The target is a heavy-metal-associated domain protein from Flavobacteriaceae, and the sequence shown may be just one domain of it. Its binding site spans a helix, a neighbouring strand and the adjoining loops.

Target sequence: MRTSIIIQNLKCGGCVKTIITKLAELPTISEIEINTKTSTVSFTTTNTDDALEVKAKLKALGYPSIEDANSILTKAKSFVSCASGRMK

The starting binder is a 125-residue nanobody, numbered sequentially rather than by an antibody scheme: QVQLVETGGGLVQTGGSLRLSCKASGRTFRLRYMGWFRQAPGKERDFVAKISVPDGSPTYADSVKGRFTISRDNASNMVYLLMNNLKPEDTAVYYCAALVANVDDLNNYKSWTYWGQGTQVTVSS

Modelled complex:
């Protein structure tokens, strides 16, 4: 099963080595690919639980998926558009 | 998780040939690339050659094209660098390197995860 995650904060080659090192700790993932121009991490897993673990590891390293940022941004926009309590 | 050991370095005259070997051991099942970098005194590690593990496709730095050949023996996890027509500017410590991922800048040594200890190649005039 092939998974691709678009991540945030991917800036440099040192970041790439860090990501590869952490993902290599998971013995059940393979065919790791990192495209810095598209901020995309791709990999092959044997099950969906490992794909979720990769997403969690990337987030913990400071590379949350673009979907997580969209959820946070959507929540912030919804709060602001309520026009009732805007200070958090 | 992957150990790399280089052999085959030494002193050779200009125009000579030398063959470097690198043995990979440990968790080698995910190797995507193996390659060679070199470092002259006071300089950063420069890309020399790499080979794609799944399909054996080689890539070379422009400065060594036509003179160097990278090859791999899948059964033994050995990678070789055959260096022909050696020049004094080829003098460097040569490092075997390995990578368990595909990345978009494979010529940058900072992207590579595993490294050998290096072997000296000296090309005399």
């Amino acid at each position: 099963m092939r998974t691709s995650i678009i991540i945030q904060n991917l800036k440099c080659g040192g970041c790439v080595k860090t990501i590869i090192t952490k993902l290599a700790e998971l013995p059940t993932i393979s065919e790791i690919e990192i495209n810095t121009k598209t901020s995309t991490v791709s990999f092959t897993t044997t099950n969906t639980d490992d794909a979720l673990e990769v997403k969690a590891k990337l987030k913990a390293l400071g590379y949350p998926s673009i979907e997580d940022a969209n959820s946070i941004l959507t929540k912030a926009k919804s709060f602001v558009s309520c026009a009732s309590g805007r200070m958090k | 998780q992957v150990q790399l050991v280089e052999t085959g370095g030494g002193l050779v005259q200009t125009g000579g040939s030398l063959r470097l070997s690198c043995k990979a051991s440990g968790r080698t099942f995910r190797l995507r690339y193996m390659g060679w970098f070199r470092q002259a005194p006071g300089k950063e590690r420069d890309f020399v050659a790499k080979i794609s593990v799944p399909d054996g496709s080689p890539t070379y730095a422009d400065s060594v094209k036509g003179r160097f050949t990278i090859s791999r023996d899948n059964a033994s996890n050995m990678v070789y660098l055959l260096m022909n027509n050696l020049k004094p500017e080829d003098t460097a410590v040569y490092y075997c390197a390995a990578l368990v991922a595909n990345v978009d800048d494979l010529n940058n040594y900072k992207s590579w995860t595993y490294w050998g200890q290096g072997t000296q190649v000296t090309v005399s005039s």

All structures and binding effects here come from computation, not experiment. Each step is compared with the baseline, the best design so far. Substituted residues always belong to the binder, and the residues they touch belong to the target.

We begin with isoleucine in place of Asp104, in CDR3. The aspartate makes a backbone-to-backbone hydrogen bond with Ile34, rests against Asn35 and Thr36, and hydrogen-bonds to both the backbone and side chain of Thr36. The substitution is predicted to destabilize the complex severely, and no reliable binding arrangement emerges. A hydrocarbon side chain cannot accept hydrogen bonds, which probably matters beside this polar loop.

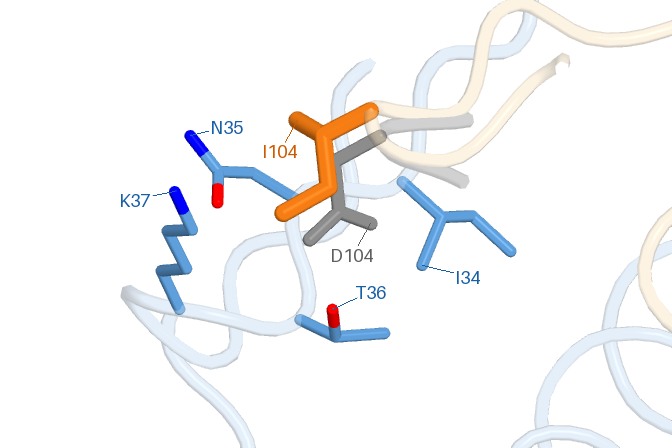
Isoleucine in place of Asp104 near target Ile34, Asn35, Thr36 and Lys37, with the old side chain gray, the new one orange and target residues blue. Only one of the repeated predictions is pictured each time, with dashes for its possible hydrogen bonds; only those that persist from model to model count as bonds in the text.

The next step puts proline in place of Arg30, histidine in place of Ala101 and phenylalanine in place of Asn102. Arg30, in CDR1, hydrogen-bonds to the backbone of Ala24, Leu26 and Ile29. Ala101 lies against Ile20 and Ile32, while Asn102 pairs its backbone with Ile32 and Ile34. Strong destabilization is predicted, and the binder's position becomes uncertain. Two rings may crowd the strand, but no single substitution can be blamed.

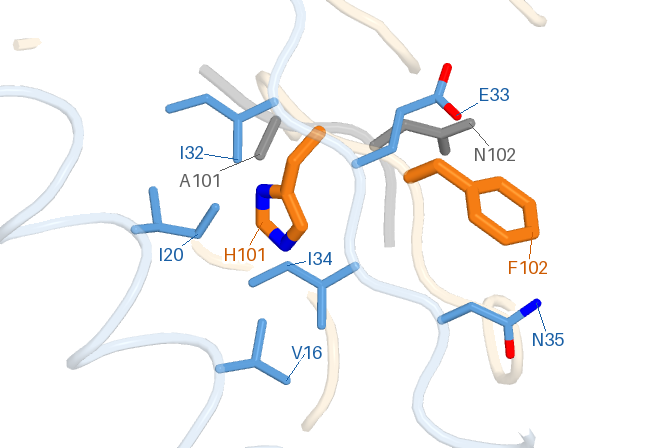
Histidine at 101 and phenylalanine at 102, with target Ile20, Ile32, Glu33 and Ile34.

Now consider isoleucine in place of Leu99, a CDR3 residue that only grazes Ile20. This is predicted to stabilize the complex, and Ile99 joins the baseline. It sits firmly against Ile20, although binder Asn102 loses a contact with Glu33. Branching closer to the backbone may suit this hydrophobic spot on the helix.

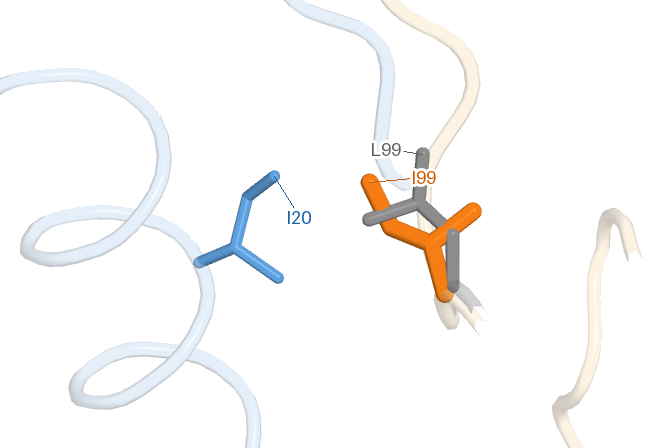
Isoleucine in place of Leu99 beside target Ile20, with the old binder overlaid on the new pose.

With tyrosine in place of Asp104, we return to the residue that holds Ile34, Asn35 and Thr36. The complex is predicted to be greatly destabilized. Tyrosine keeps the Ile34 backbone bond and reaches Lys37, but gives up Asn35 and Thr36. Its ring seems too long to bond where aspartate does.

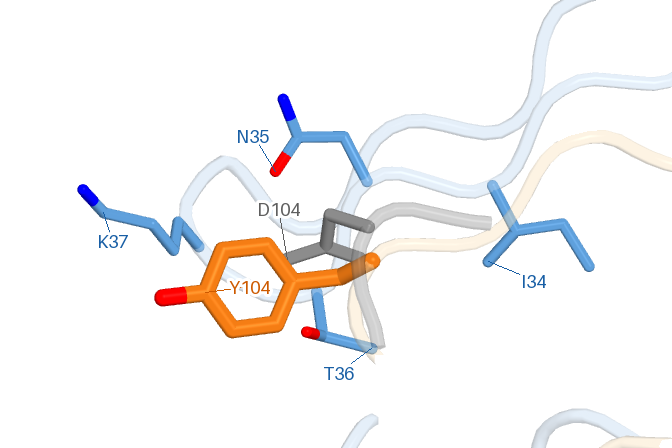
Tyrosine in place of Asp104, with target Ile34 through Lys37.

Glutamate in place of Asp104 preserves the charge that faces Thr36 and adds one methylene. Again the prediction is severe destabilization. The Thr36 bonds survive, but the backbone bond to Ile34 disappears. Aspartate apparently has the reach to satisfy both partners at once.

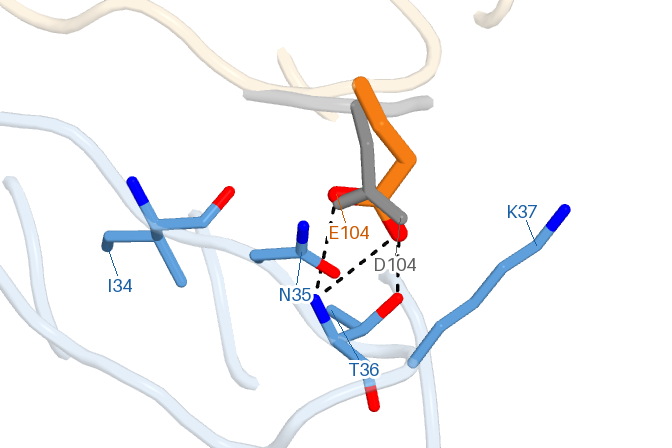
Glutamate in place of Asp104, with target Ile34 through Lys37.

Next come leucine in place of Val103, which contacts Val16, and isoleucine in place of Thr113, which brushes Lys17, Ile20 and Thr21. Together they are predicted to destabilize the complex. Leu103 adds a contact with Ile34 and Ile113 meets Lys17 and Ile20, yet binder Asp104 loses its backbone bond to Ile34. Extra bulk may push CDR3 off the strand.

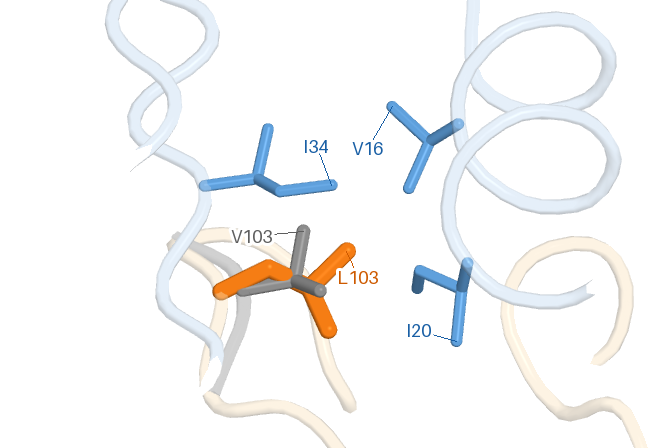
Leucine in place of Val103, with target Val16, Ile20 and Ile34.

Isoleucine in place of Arg30 removes the side chain that bonds to the target backbone around the helix end. Predicted stability falls. Ile30 finds no lasting partner, though binder Arg27 picks up a bond to the backbone of Ala24. That exchange probably does not repay the loss.

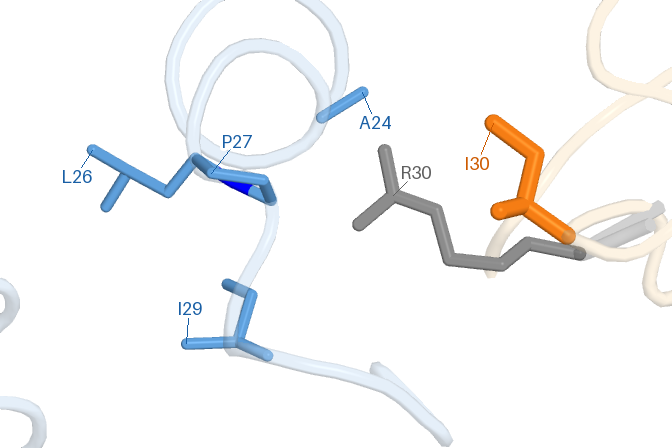
Isoleucine in place of Arg30, with target Ala24, Leu26, Pro27 and Ile29.

Another step combines proline in place of Val100 with valine in place of Ser111. Val100 lightly touches Ile20, Ala24 and Ile32, and Ser111 skims Gly13, Val16, Lys17 and Ile20. The pair is predicted to stabilize the complex, and both enter the baseline. Pro100 settles against Ile20 and Val111 against Val16, while binder Arg30 gains a hydrogen bond and close contact with Pro27. Better hydrophobic fit and a stiffer CDR3 are plausible reasons, though the contributions cannot be separated.

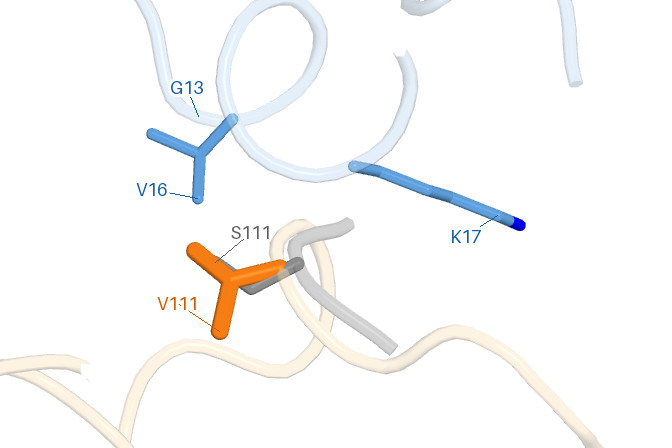
Valine in place of Ser111, with target Gly13, Val16 and Lys17.

We then put phenylalanine in place of Arg30, glutamine in place of Lys110 and serine in place of Val111. Arg30 now bonds to Leu26, Pro27 and Ile29, Lys110 rests on Gly13, and Val111 on Val16. A large destabilization is predicted. Phe30 has no stable contact, and Gln110 and Ser111 only skim the helix. Loosening three places together probably accounts for it.

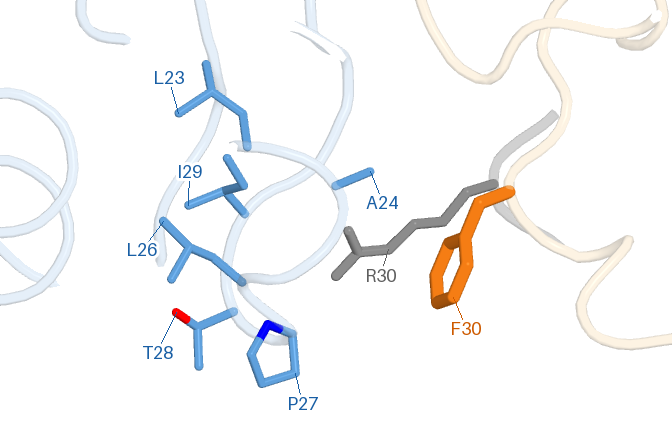
Phenylalanine in place of Arg30, with target Ala24, Leu26, Pro27 and Ile29.

Leucine in place of Ile99 restores the original residue opposite Ile20. This is predicted to destabilize the complex. Leucine also lies against Ile20 here, and only binder Arg30's close contact with Pro27 is lost, so the contacts explain little. Still, both comparisons favor isoleucine.

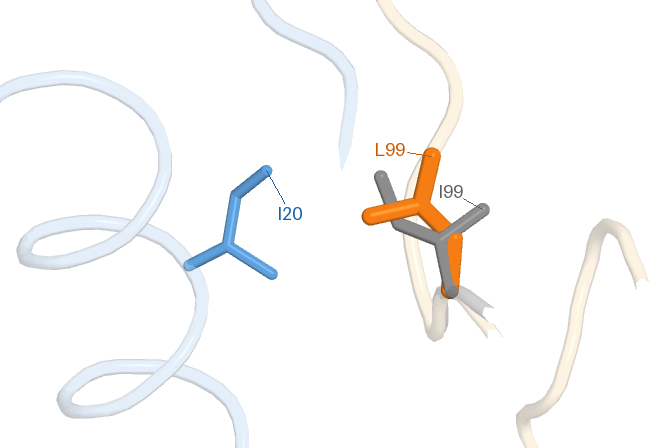
Leucine in place of Ile99, beside target Ile20.

Now take leucine in place of Asn108, which grazes Gly13, and phenylalanine in place of Val111, which meets Val16. The pair is predicted to destabilize the complex heavily, leaving no dependable pose. The ring may be too large for the space beside the helix, but Leu108 could also be responsible.

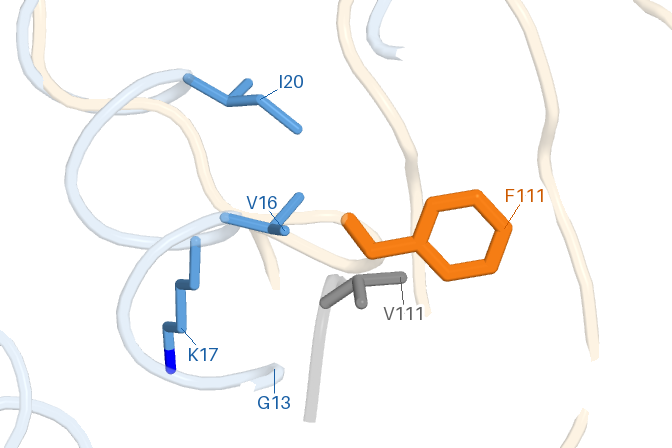
Phenylalanine in place of Val111 near target Gly13, Val16, Lys17 and Ile20, with the variant overlaid on the earlier pose.

The following step has asparagine in place of Arg30, leucine in place of Ala101 and isoleucine in place of Val111. The old residues engage the loop around Pro27, the Ile20 and Ile32 pair, and Val16, respectively. Predicted stability drops sharply, and the binder cannot be placed with confidence. Both variants that enlarge Ala101 fare poorly, suggesting little room there, although neither isolates it.

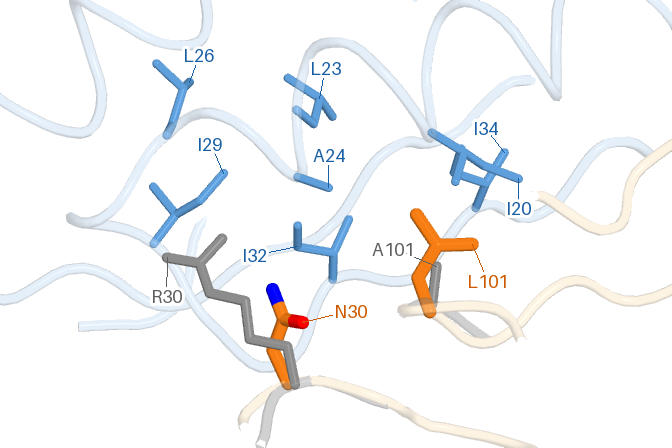
Asparagine at 30 and leucine at 101, with target Ile20, Ala24, Leu26, Ile29 and Ile32.

Next are glutamate in place of Asn102, aspartate in place of Val103 and proline in place of Lys110. These positions pair with the strand, touch Val16 and touch Gly13, respectively. The set is predicted to be strongly destabilizing, with no trustworthy pose. A charge against hydrophobic Val16 would be costly, and proline might distort CDR3.

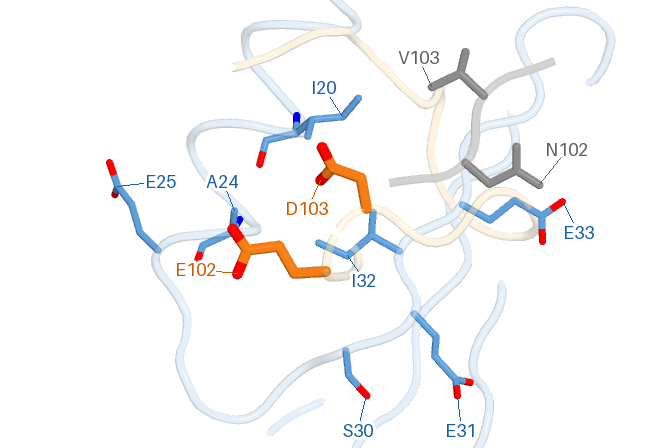
Glutamate at 102 and aspartate at 103 near target Ile20, Glu31, Ile32 and Glu33, with the variant overlaid on the earlier pose.

Phenylalanine in place of Val103 and serine in place of Asp104 alter the neighbours that hold Val16 and the Ile34 to Thr36 stretch. The complex is predicted to be much less stable. Phe103 spreads over Val16, Ile34 and Thr36, but Ser104 keeps none of aspartate's hydrogen bonds, and binder Lys110 leaves Gly13. More hydrophobic contact apparently cannot replace those bonds.

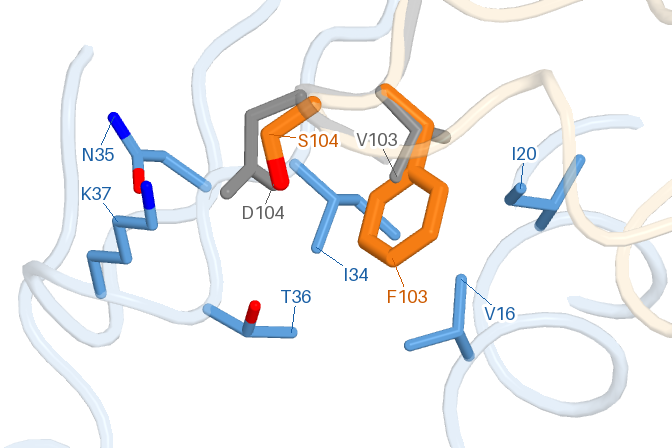
Phenylalanine at 103 and serine at 104, with target Val16, Ile34, Asn35 and Thr36.

Consider serine in place of Asp55, a CDR2 residue with no persistent target contact, and valine in place of Thr113, which brushes the helix. Predicted stability is essentially unchanged, so the baseline stays. Ser55 remains out of contact, while Val113 leans on Ile20, seemingly for little gain.

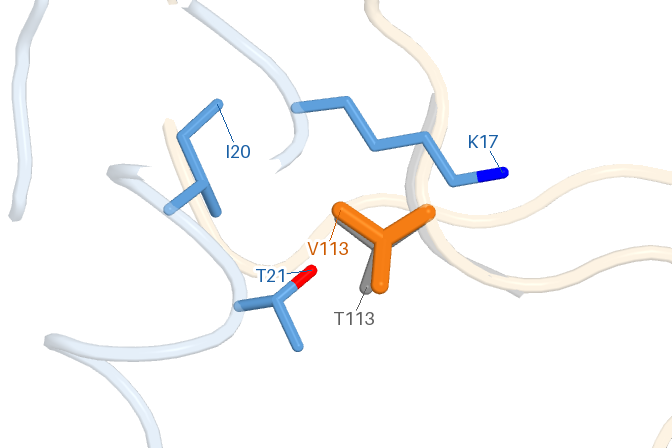
Valine in place of Thr113, with target Lys17, Ile20 and Thr21.

We next combine serine in place of Arg30, glutamate in place of Lys110 and valine in place of Thr113. The old residues bond to the loop around Pro27, rest on Gly13 and brush the helix, respectively. This is predicted to stabilize the complex, and all three are carried forward. Binder Ser30 has no lasting contact, Glu110 stays on Gly13, and Val113 meets Ile20. These contacts do not explain the gain. A negative charge may suit the area near target Lys17, but no salt bridge appears and no substitution is isolated. The arginine's bonds are evidently dispensable in this combination.

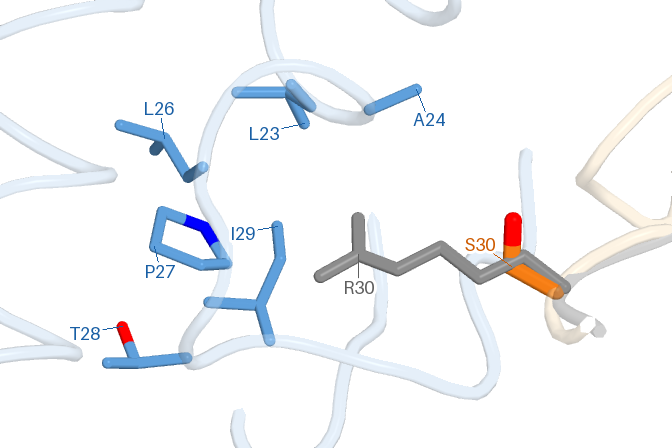
Serine in place of Arg30, with target Ala24, Leu26, Pro27 and Ile29.

Now we try threonine in place of Ile99, leucine in place of Pro100 and asparagine in place of Glu110. The first two old residues cover Ile20, and the third lies on Gly13. Severe destabilization is predicted. Leu100 touches Ile20 and Ala24, but Thr99 hardly reaches Ile20, and Asn110 only brushes Gly13, Gly14, Lys17 and Arg86. Weaker packing, lost rigidity and lost charge could each contribute.

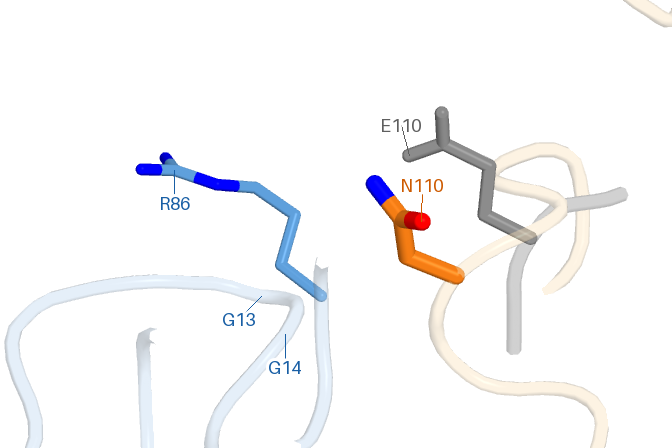
Asparagine in place of Glu110, with target Gly13, Gly14 and Arg86.

The best design therefore carries Ser30, Ile99, Pro100, Glu110, Val111 and Val113. Its interface is modelled with confidence, and its complex is predicted to be far more stable than the starting one.

Final sequence: QVQLVETGGGLVQTGGSLRLSCKASGRTFSLRYMGWFRQAPGKERDFVAKISVPDGSPTYADSVKGRFTISRDNASNMVYLLMNNLKPEDTAVYYCAAIPANVDDLNNYEVWVYWGQGTQVTVSS

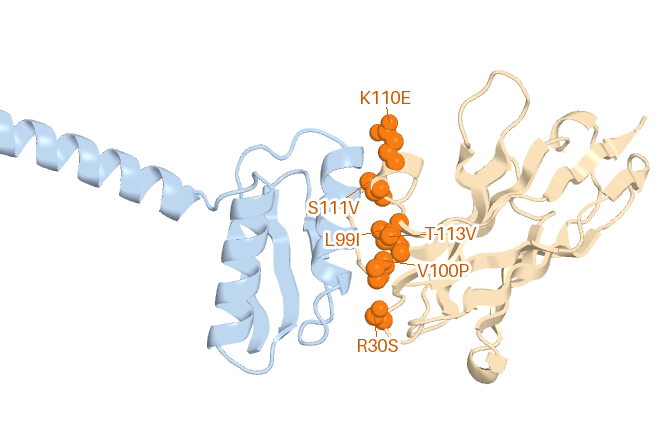
The whole final complex, with the target pale blue, the binder pale orange and side chains that differ from the start as orange spheres.

For this target, the predictions favor a CDR3 that pairs with the strand and covers the helix with compact hydrophobic side chains. Binder Asn102 and Asp104 supply backbone bonds to target Ile32 and Ile34, and Asp104 also holds Thr36, where no replacement tried matches it. Binder Ile99, Pro100, Ala101 and Val113 surround target Ile20, while Val103 and Val111 cover Val16. Glutamate is suitable at 110, beside target Gly13, and position 30 need not touch the target. The predictions argue against replacing Asp104 or Ile99 and, less certainly because those substitutions came in groups, against bulk at 101, 103 or 111 and charge facing Val16.